Scientist: How does a small helical binder grip a surface that mixes aromatic rings, acidic side chains and exposed backbone? It has to cover the greasy parts while giving the polar groups partners. Our target is a LAGLIDADG homing endonuclease domain-containing protein from the Parcubacteria group.

The target sequence: MNKLTIAQRAYIAGFLDGDGSIYVRLKPNATYRFRYQVAPNIVFFQSMKARFGLENIQNILGIGYLRDRNDGIVEYTIGDEVSIAALLDCIYPYLYLKRKQAVIMLTILKKKKLVATGSDFLKLCALIDRFQLLNYSKKRIQTRSAVQKTLLAEGILTP

The starting minibinder, 63 residues: DKEELRDVLAGFMYAVRKKYRKLVNIEEIERMRKEIKSLIDKGKVKEARKLFDEMVNIVKEAI

This is the structural model for those sequences.
């Protein structure tokens, strides 16, 4: 991630507070030790007509990728854990409306590295569940309860 | 410093004007923004920061 001026940090933080989302997805994937990929994301949204604003942020940061949706929205996504942590550390002093989400994201990234047991993984999933309440997520595909059922069925977790 | 506070104020007002305009008393918030800017212009940075923090709390309580 590129070095940022104070003005750039404040601009990006304001953009995230207004038109962004900080979230984590649990993606089912049998090749993972606990059968789910923990997929953290920071996403910025704009209309197609204002795509240049997202291109500008991408050029400033030097990370992430753009995706054009069919409904006329462009998403600028940062999904790399190192880049997410670096961005949040950099802009945190200038975030005001998504500070809790930033703290929970950094906590999830730290705890993800320390997961050793199915029980550790379920604690991480509980953090992800609480996180989604802050974001008013419309789609909750995976929850701690769903992960627990899978781990019990696979014999990874025992009663 | 006052330049950092100007940038922070601008970033926060972007979010309020774009996303939260209908959820807050935007006229009151804009009045506070003008007062904060005036304090910054006069070099009264500590006073400006205190008023900015108050504005942030008002927005947080409204959304």
């Amino acid at each position: 991630m590129n070095k940022l001026t104070i003005a750039q940090r404040a601009y990006i933080a304001g953009f995230l507070d207004g038109d962004g989302s900080i979230y984590v997805r649990l993606k089912p994937n049998a090749t993972y030790r606990f059968r789910y990929q923990v997929a953290p994301n920071i996403v910025f949204f704009q209309s197609m007509k204002a795509r240049f604003g997202l291109e500008n942020i991408q050029n400033i940061l030097g990370i992430g990728y753009l995706r054009d949706r069919n409904d006329g929205i462009v998403e600028y996504t940062i999904g790399d854990e190192v880049s997410i942590a670096a961005l949040l550390d950099c802009i945190y002093p200038y975030l005001y409306l998504k500070r809790k989400q930033a703290v929970i994201m950094l906590t999830i990234l730290k705890k993800k590295k320390l997961v050793a047991t199915g029980s550790d993984f379920l604690k991480l999933c509980a953090l992800i569940d609480r996180f989604q309440l802050l974001n008013y997520s419309k789609k909750r595909i995976q929850t701690r309860s769903a992960v627990q059922k899978t781990l019990l069925a696979e014999g990874i977790l025992t009663p | 410093d006052k330049e950092e506070l100007r940038d922070v104020l601008a970033g926060f007002m972007y979010a309020v004007r774009k996303k939260y305009r209908k959820l807050v008393n935007i006229e009151e918030i804009e009045r506070m923004r003008k007062e904060i800017k005036s304090l910054i212009d006069k070099g009264k940075v500590k006073e400006a920061r205190k008023l900015f923090d108050e504005m942030v709390n008002i927005v947080k309580e409204a959304i």

Colleague: Every structure and outcome we discuss is computed, and none is measured. All swaps are in the binder, and each round is compared with the running best.

Scientist: What do E4D, D7E, R49D and V59I do, in helices 1 and 3?

Colleague: Predicted binding is weaker, so the start stays. Originally, binder E4 rests against target I6 and Y94, binder D7 meets target A7, binder R49 hydrogen-bonds to target Y96, and binder V59 grazes target L97. The variant has no reliable pose, leaving the cause open.

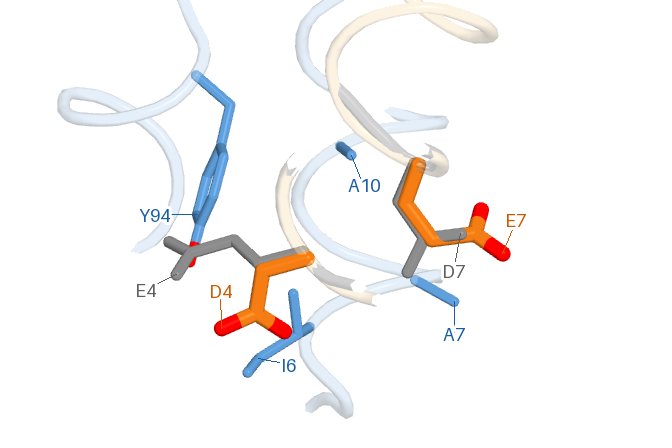
D7E and E4D overlaid on the earlier pose near target I6, A7, A10 and Y94, with old side chains gray, new ones orange and target residues blue. Each close-up shows one of several predicted models, with close polar atoms joined by dashes; the description keeps to bonds found in a majority of the models.

Scientist: And L23M in helix 1 with K60Q in helix 3?

Colleague: Predicted affinity rises, making this the running best. Glutamine keeps lysine's hydrogen bond to the target's Y96 backbone, so that bond apparently needs no charge. Binder position 23 has no lasting contact either way, while binder Y20 gains a hydrogen bond to target K98. Neither swap can be credited alone.

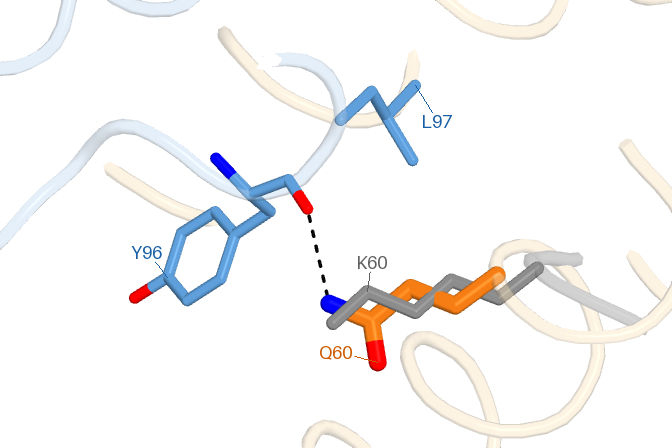
K60Q beside target Y96 and L97.

Scientist: What about D7A, V8K and A10K in helix 1, with K37E in helix 2?

Colleague: Predicted binding is stronger, and all four carry forward. In the previous best, binder V8 lies against target Y94; lysine also reaches target Y96, perhaps because its long hydrocarbon stem suits rings. The new alanine only brushes the target, and binder positions 10 and 37 stay clear. The gain comes despite lost contacts, including the hydrogen bonds from binder R49 to target Y96 and binder Y20 to target K98.

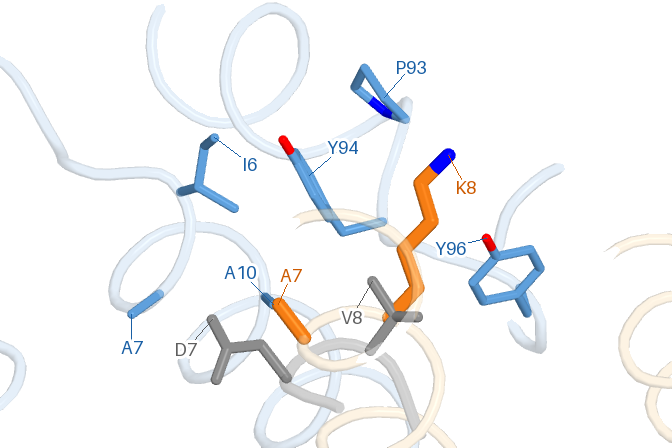
V8K and D7A near target I6, A7, A10, Y94 and Y96.

Scientist: How does the round with K8R, F12I, K18L and F52V go?

Colleague: Predicted affinity falls sharply, and the binder cannot be placed confidently. Both binder phenylalanines normally cover target Y96, while binder K18 forms a salt bridge with target D19 and a hydrogen bond with target Q46. Leucine can make neither, and smaller side chains may leave the ring exposed.

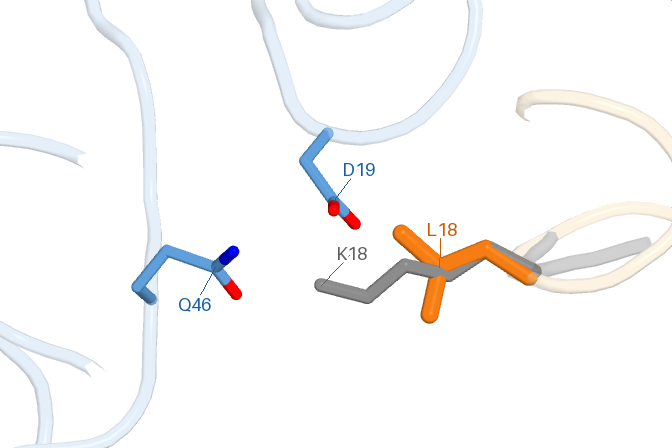
K18L overlaid on the earlier pose, with target D19 and Q46.

Scientist: Suppose we take Y20H in helix 1 and I63V at the tail?

Colleague: Predicted binding weakens. Histidine still touches target L97 but loses tyrosine's hydrogen bond to the target's D17 backbone. Valine only skims target L97, where isoleucine nestles against it, and binder K8 loses target Y96. Both replacements may simply be too short.

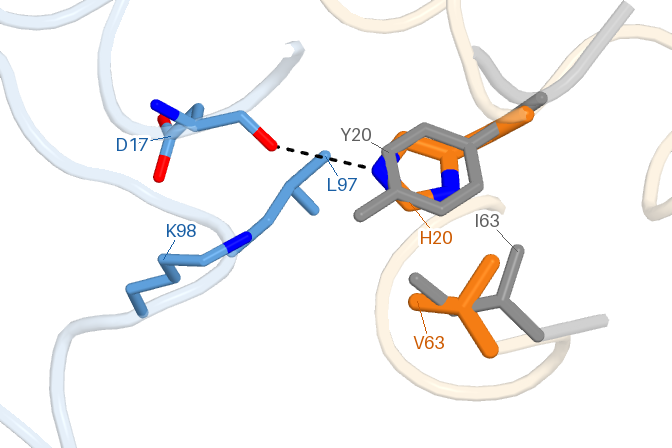
Y20H and I63V with target D17, L97 and K98.

Scientist: What follows from A7I, Y14R, K19V and Q60G?

Colleague: Much weaker predicted binding, without a trustworthy pose. In the running best, binder Y14 covers target G14 and F15, and binder K19 lies over target G18. Arginine may fit that surface less well than a ring, and glycine has no side chain to bond with the target's Y96 backbone.

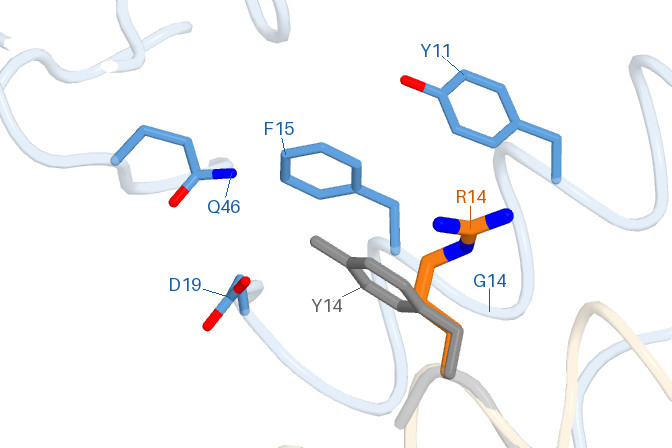
Y14R overlaid on the earlier pose near target Y11, G14 and F15.

Scientist: And Y14I, F52M, V56M and I63A?

Colleague: Predicted affinity falls a long way, and the pose is uncertain. These swaps disturb the ring over target G14 and F15, the helix 3 pair against target Y96, and the tail on target L97. All the replacements are hydrophobic, suggesting that shape matters as well as greasiness.

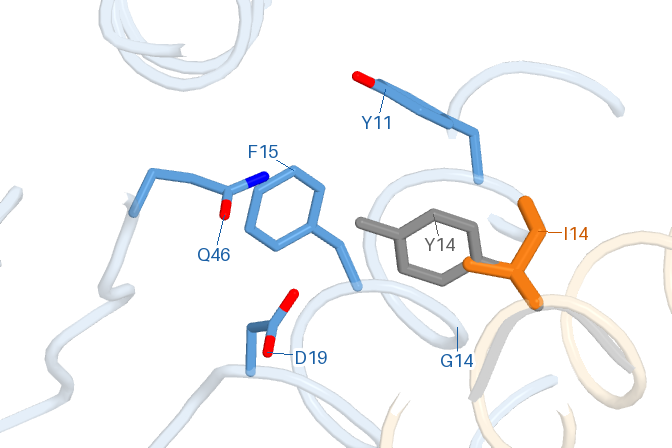
Y14I overlaid on the earlier pose near target Y11, G14 and F15.

Scientist: What happens with K18Q, F52A, Q60V and I63V?

Colleague: Predicted binding is far weaker, with no dependable placement. Neutral glutamine cannot replace the salt bridge to target D19. The other swaps remove a hydrogen-bond donor and trim the packing around target Y96 and L97, so the blame may be shared.

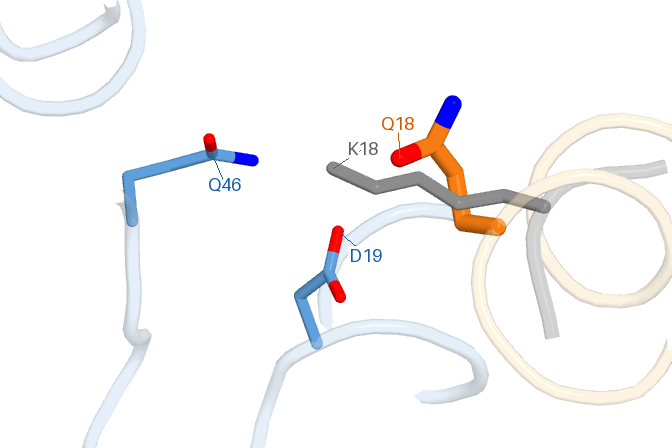
K18Q with target D19 and Q46.

Scientist: How about D1S at the tip, with K8I, G11N and V16Y in helix 1?

Colleague: There is a large fall in predicted affinity. Isoleucine retains target Y94 and Y96, serine stays clear, and tyrosine grazes target L97. Asparagine presses on target A10, which glycine hardly touches, and might nudge the helix away. Consistent with that, binder E4 loses target Y94 and binder Y14 loses target G14. Binder K19 also nears the like-charged target K98.

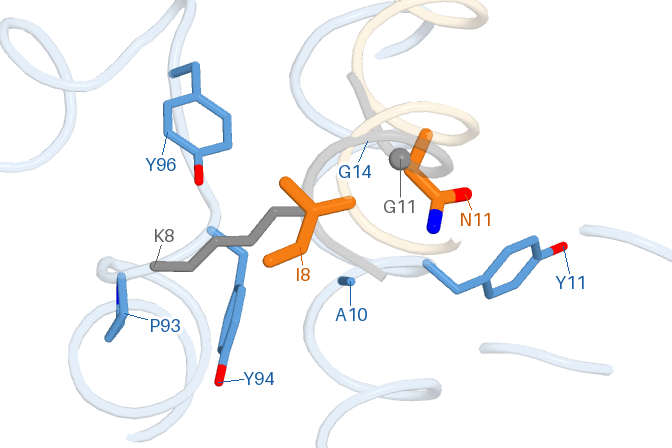
K8I and G11N near target A10, G14, Y94 and Y96.

Scientist: And D1S with A7I, K8T and Q60I?

Colleague: Predicted binding becomes much weaker, and no clear pose emerges. Threonine may lack lysine's reach across target Y94 and Y96, while isoleucine cannot supply glutamine's hydrogen bond to the target backbone.

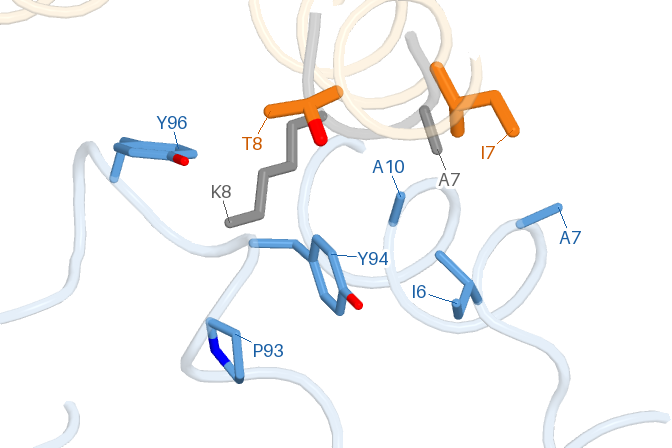
K8T and A7I near target I6, A10, Y94 and Y96.

Scientist: What do E4D, A7R, G11E and I63V give?

Colleague: Predicted affinity falls steeply, with the pose unresolved. Binder E4 hydrogen-bonds to target Y94 in the running best, and aspartate may not reach. Binder A7 and G11 both skim target A10, so large charged replacements could crowd it.

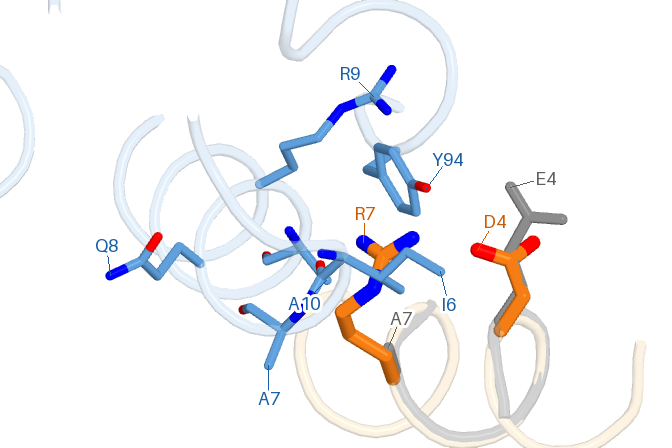
E4D and A7R overlaid on the earlier pose near target I6, A7, A10 and Y94.

Scientist: What about R17Y in helix 1, with E54K, M55L and N57E in helix 3?

Colleague: Predicted binding is far stronger, and this becomes the running best. None of these positions holds a steady target contact, before or after. Elsewhere, binder Y14 gains target Y11, binder A15 gains target G14, and binder K18 gains target F15. The helices may settle differently, but the contacts do not reveal why.

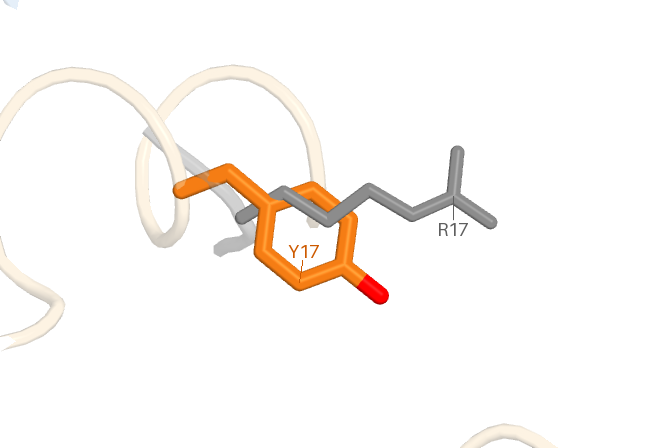
R17Y, with no target residue close enough to draw.

Scientist: How do E4Q, A7Q, K8R and K18R fare, all in helix 1?

Colleague: Predicted affinity falls greatly. Binder Q4 lacks the hydrogen bond to target Y94, though binder Q7 now leans on target I6 and A7. Binder R8 bonds to the target's P93 backbone but approaches target R99, possibly causing repulsion. Binder R18 keeps lysine's polar partners yet loses target F15. The new contacts apparently do not compensate.

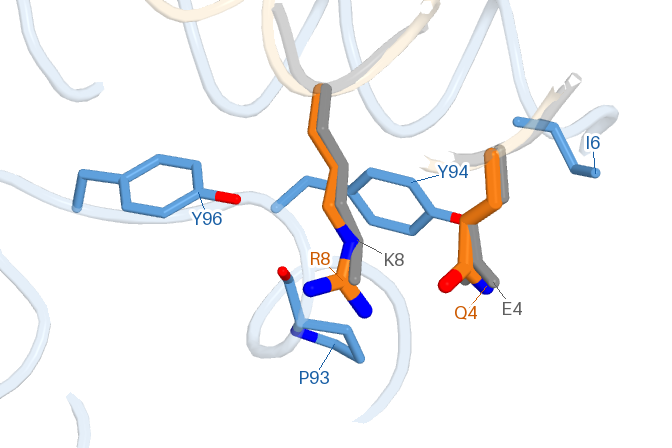
K8R and E4Q with target I6, P93, Y94 and Y96.

Scientist: And a round of E4D, F12Y, K19R and F52M?

Colleague: Predicted binding is much weaker, with no convincing pose. The original residues touch target Y94, Y96, L97 and G18. Adding a hydroxyl or removing a ring beside target Y96 might spoil the fit, though no swap is isolated.

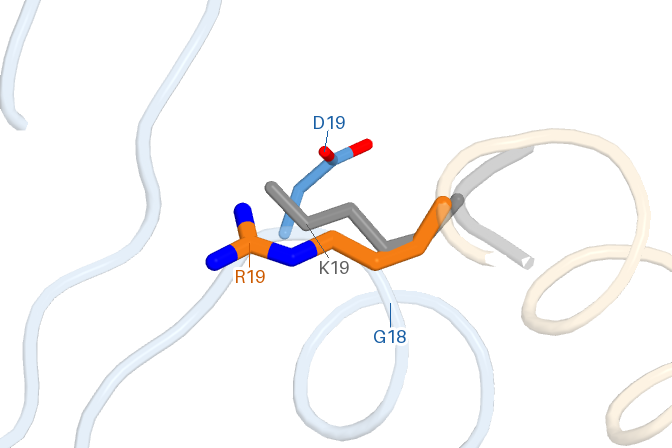
K19R beside target G18 and D19.

Scientist: What comes of A7I, V16Y, M23G and Q60V?

Colleague: Predicted affinity falls heavily, and the placement is unreliable. Valine cannot keep glutamine's bond to the target's Y96 backbone, isoleucine adds bulk near target I6 and A10, and glycine may loosen helix 1. Any could contribute.

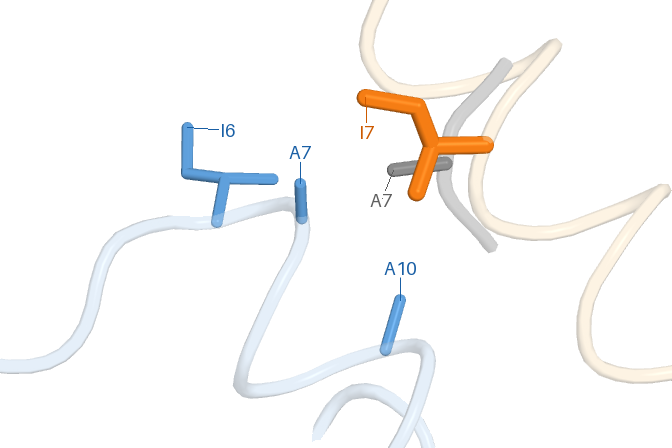
A7I near target I6, A7 and A10.

Scientist: What about Y14W, K18Y, Y20F and M23L along helix 1?

Colleague: Predicted binding is far weaker. Tryptophan keeps target Y11 and F15 but loses target G14. Binder Y18 holds none of lysine's contacts, and binder L23 stays clear. Phenylalanine touches target G18 and L97 but lacks the hydroxyl that bonds to the target's D17 backbone. The lost polar pairings plausibly matter.

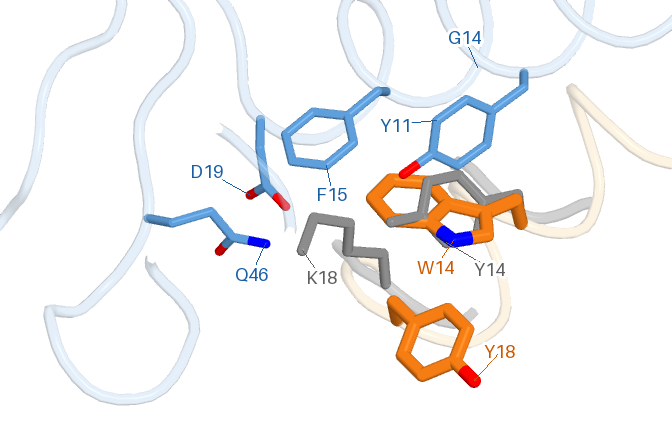
Y14W and K18Y with target Y11, G14, F15, D19 and Q46.

Scientist: Which design comes out best overall?

Colleague: The one from round twelve, with far stronger predicted binding than the start and a confidently modelled interface. It carries D7A, V8K, A10K, R17Y, L23M, K37E, E54K, M55L, N57E and K60Q.

Its sequence: DKEELRAKLKGFMYAVYKKYRKMVNIEEIERMRKEIESLIDKGKVKEARKLFDKLVEIVQEAI

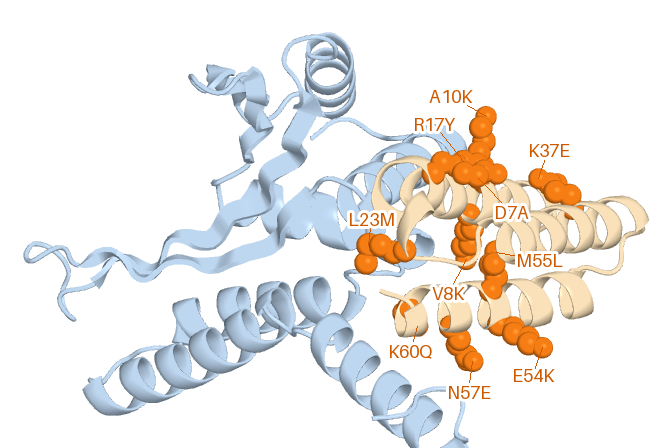
The final complex, target pale blue and binder pale orange, with side chains that differ from the start as orange spheres.

Scientist: So what does this target want from a binder?

Colleague: The predictions favor a fitted hydrophobic cover for target Y96 and L97, made from aromatic binder F12 and F52 and branched binder V56 and I63. They also favor binder Y14's ring over target Y11, G14 and F15, and the long stems of binder K8 and K19 against the target's tyrosines and G18, respectively. Binder positions 7, 11 and 15 stay small.

The favored polar pairs are binder E4 with target Y94, positive binder K18 with target D19 and Q46, binder Y20 with the target's D17 backbone, and binder Q60 with the target's Y96 backbone.

Because the swaps come in groups, these preferences are inferences. They argue against crowding the small positions, shrinking the hydrophobic cover, removing those polar partners or bringing like charges together. Positions outside the interface deserve exploring too, since the one large rise in predicted affinity comes from swaps there.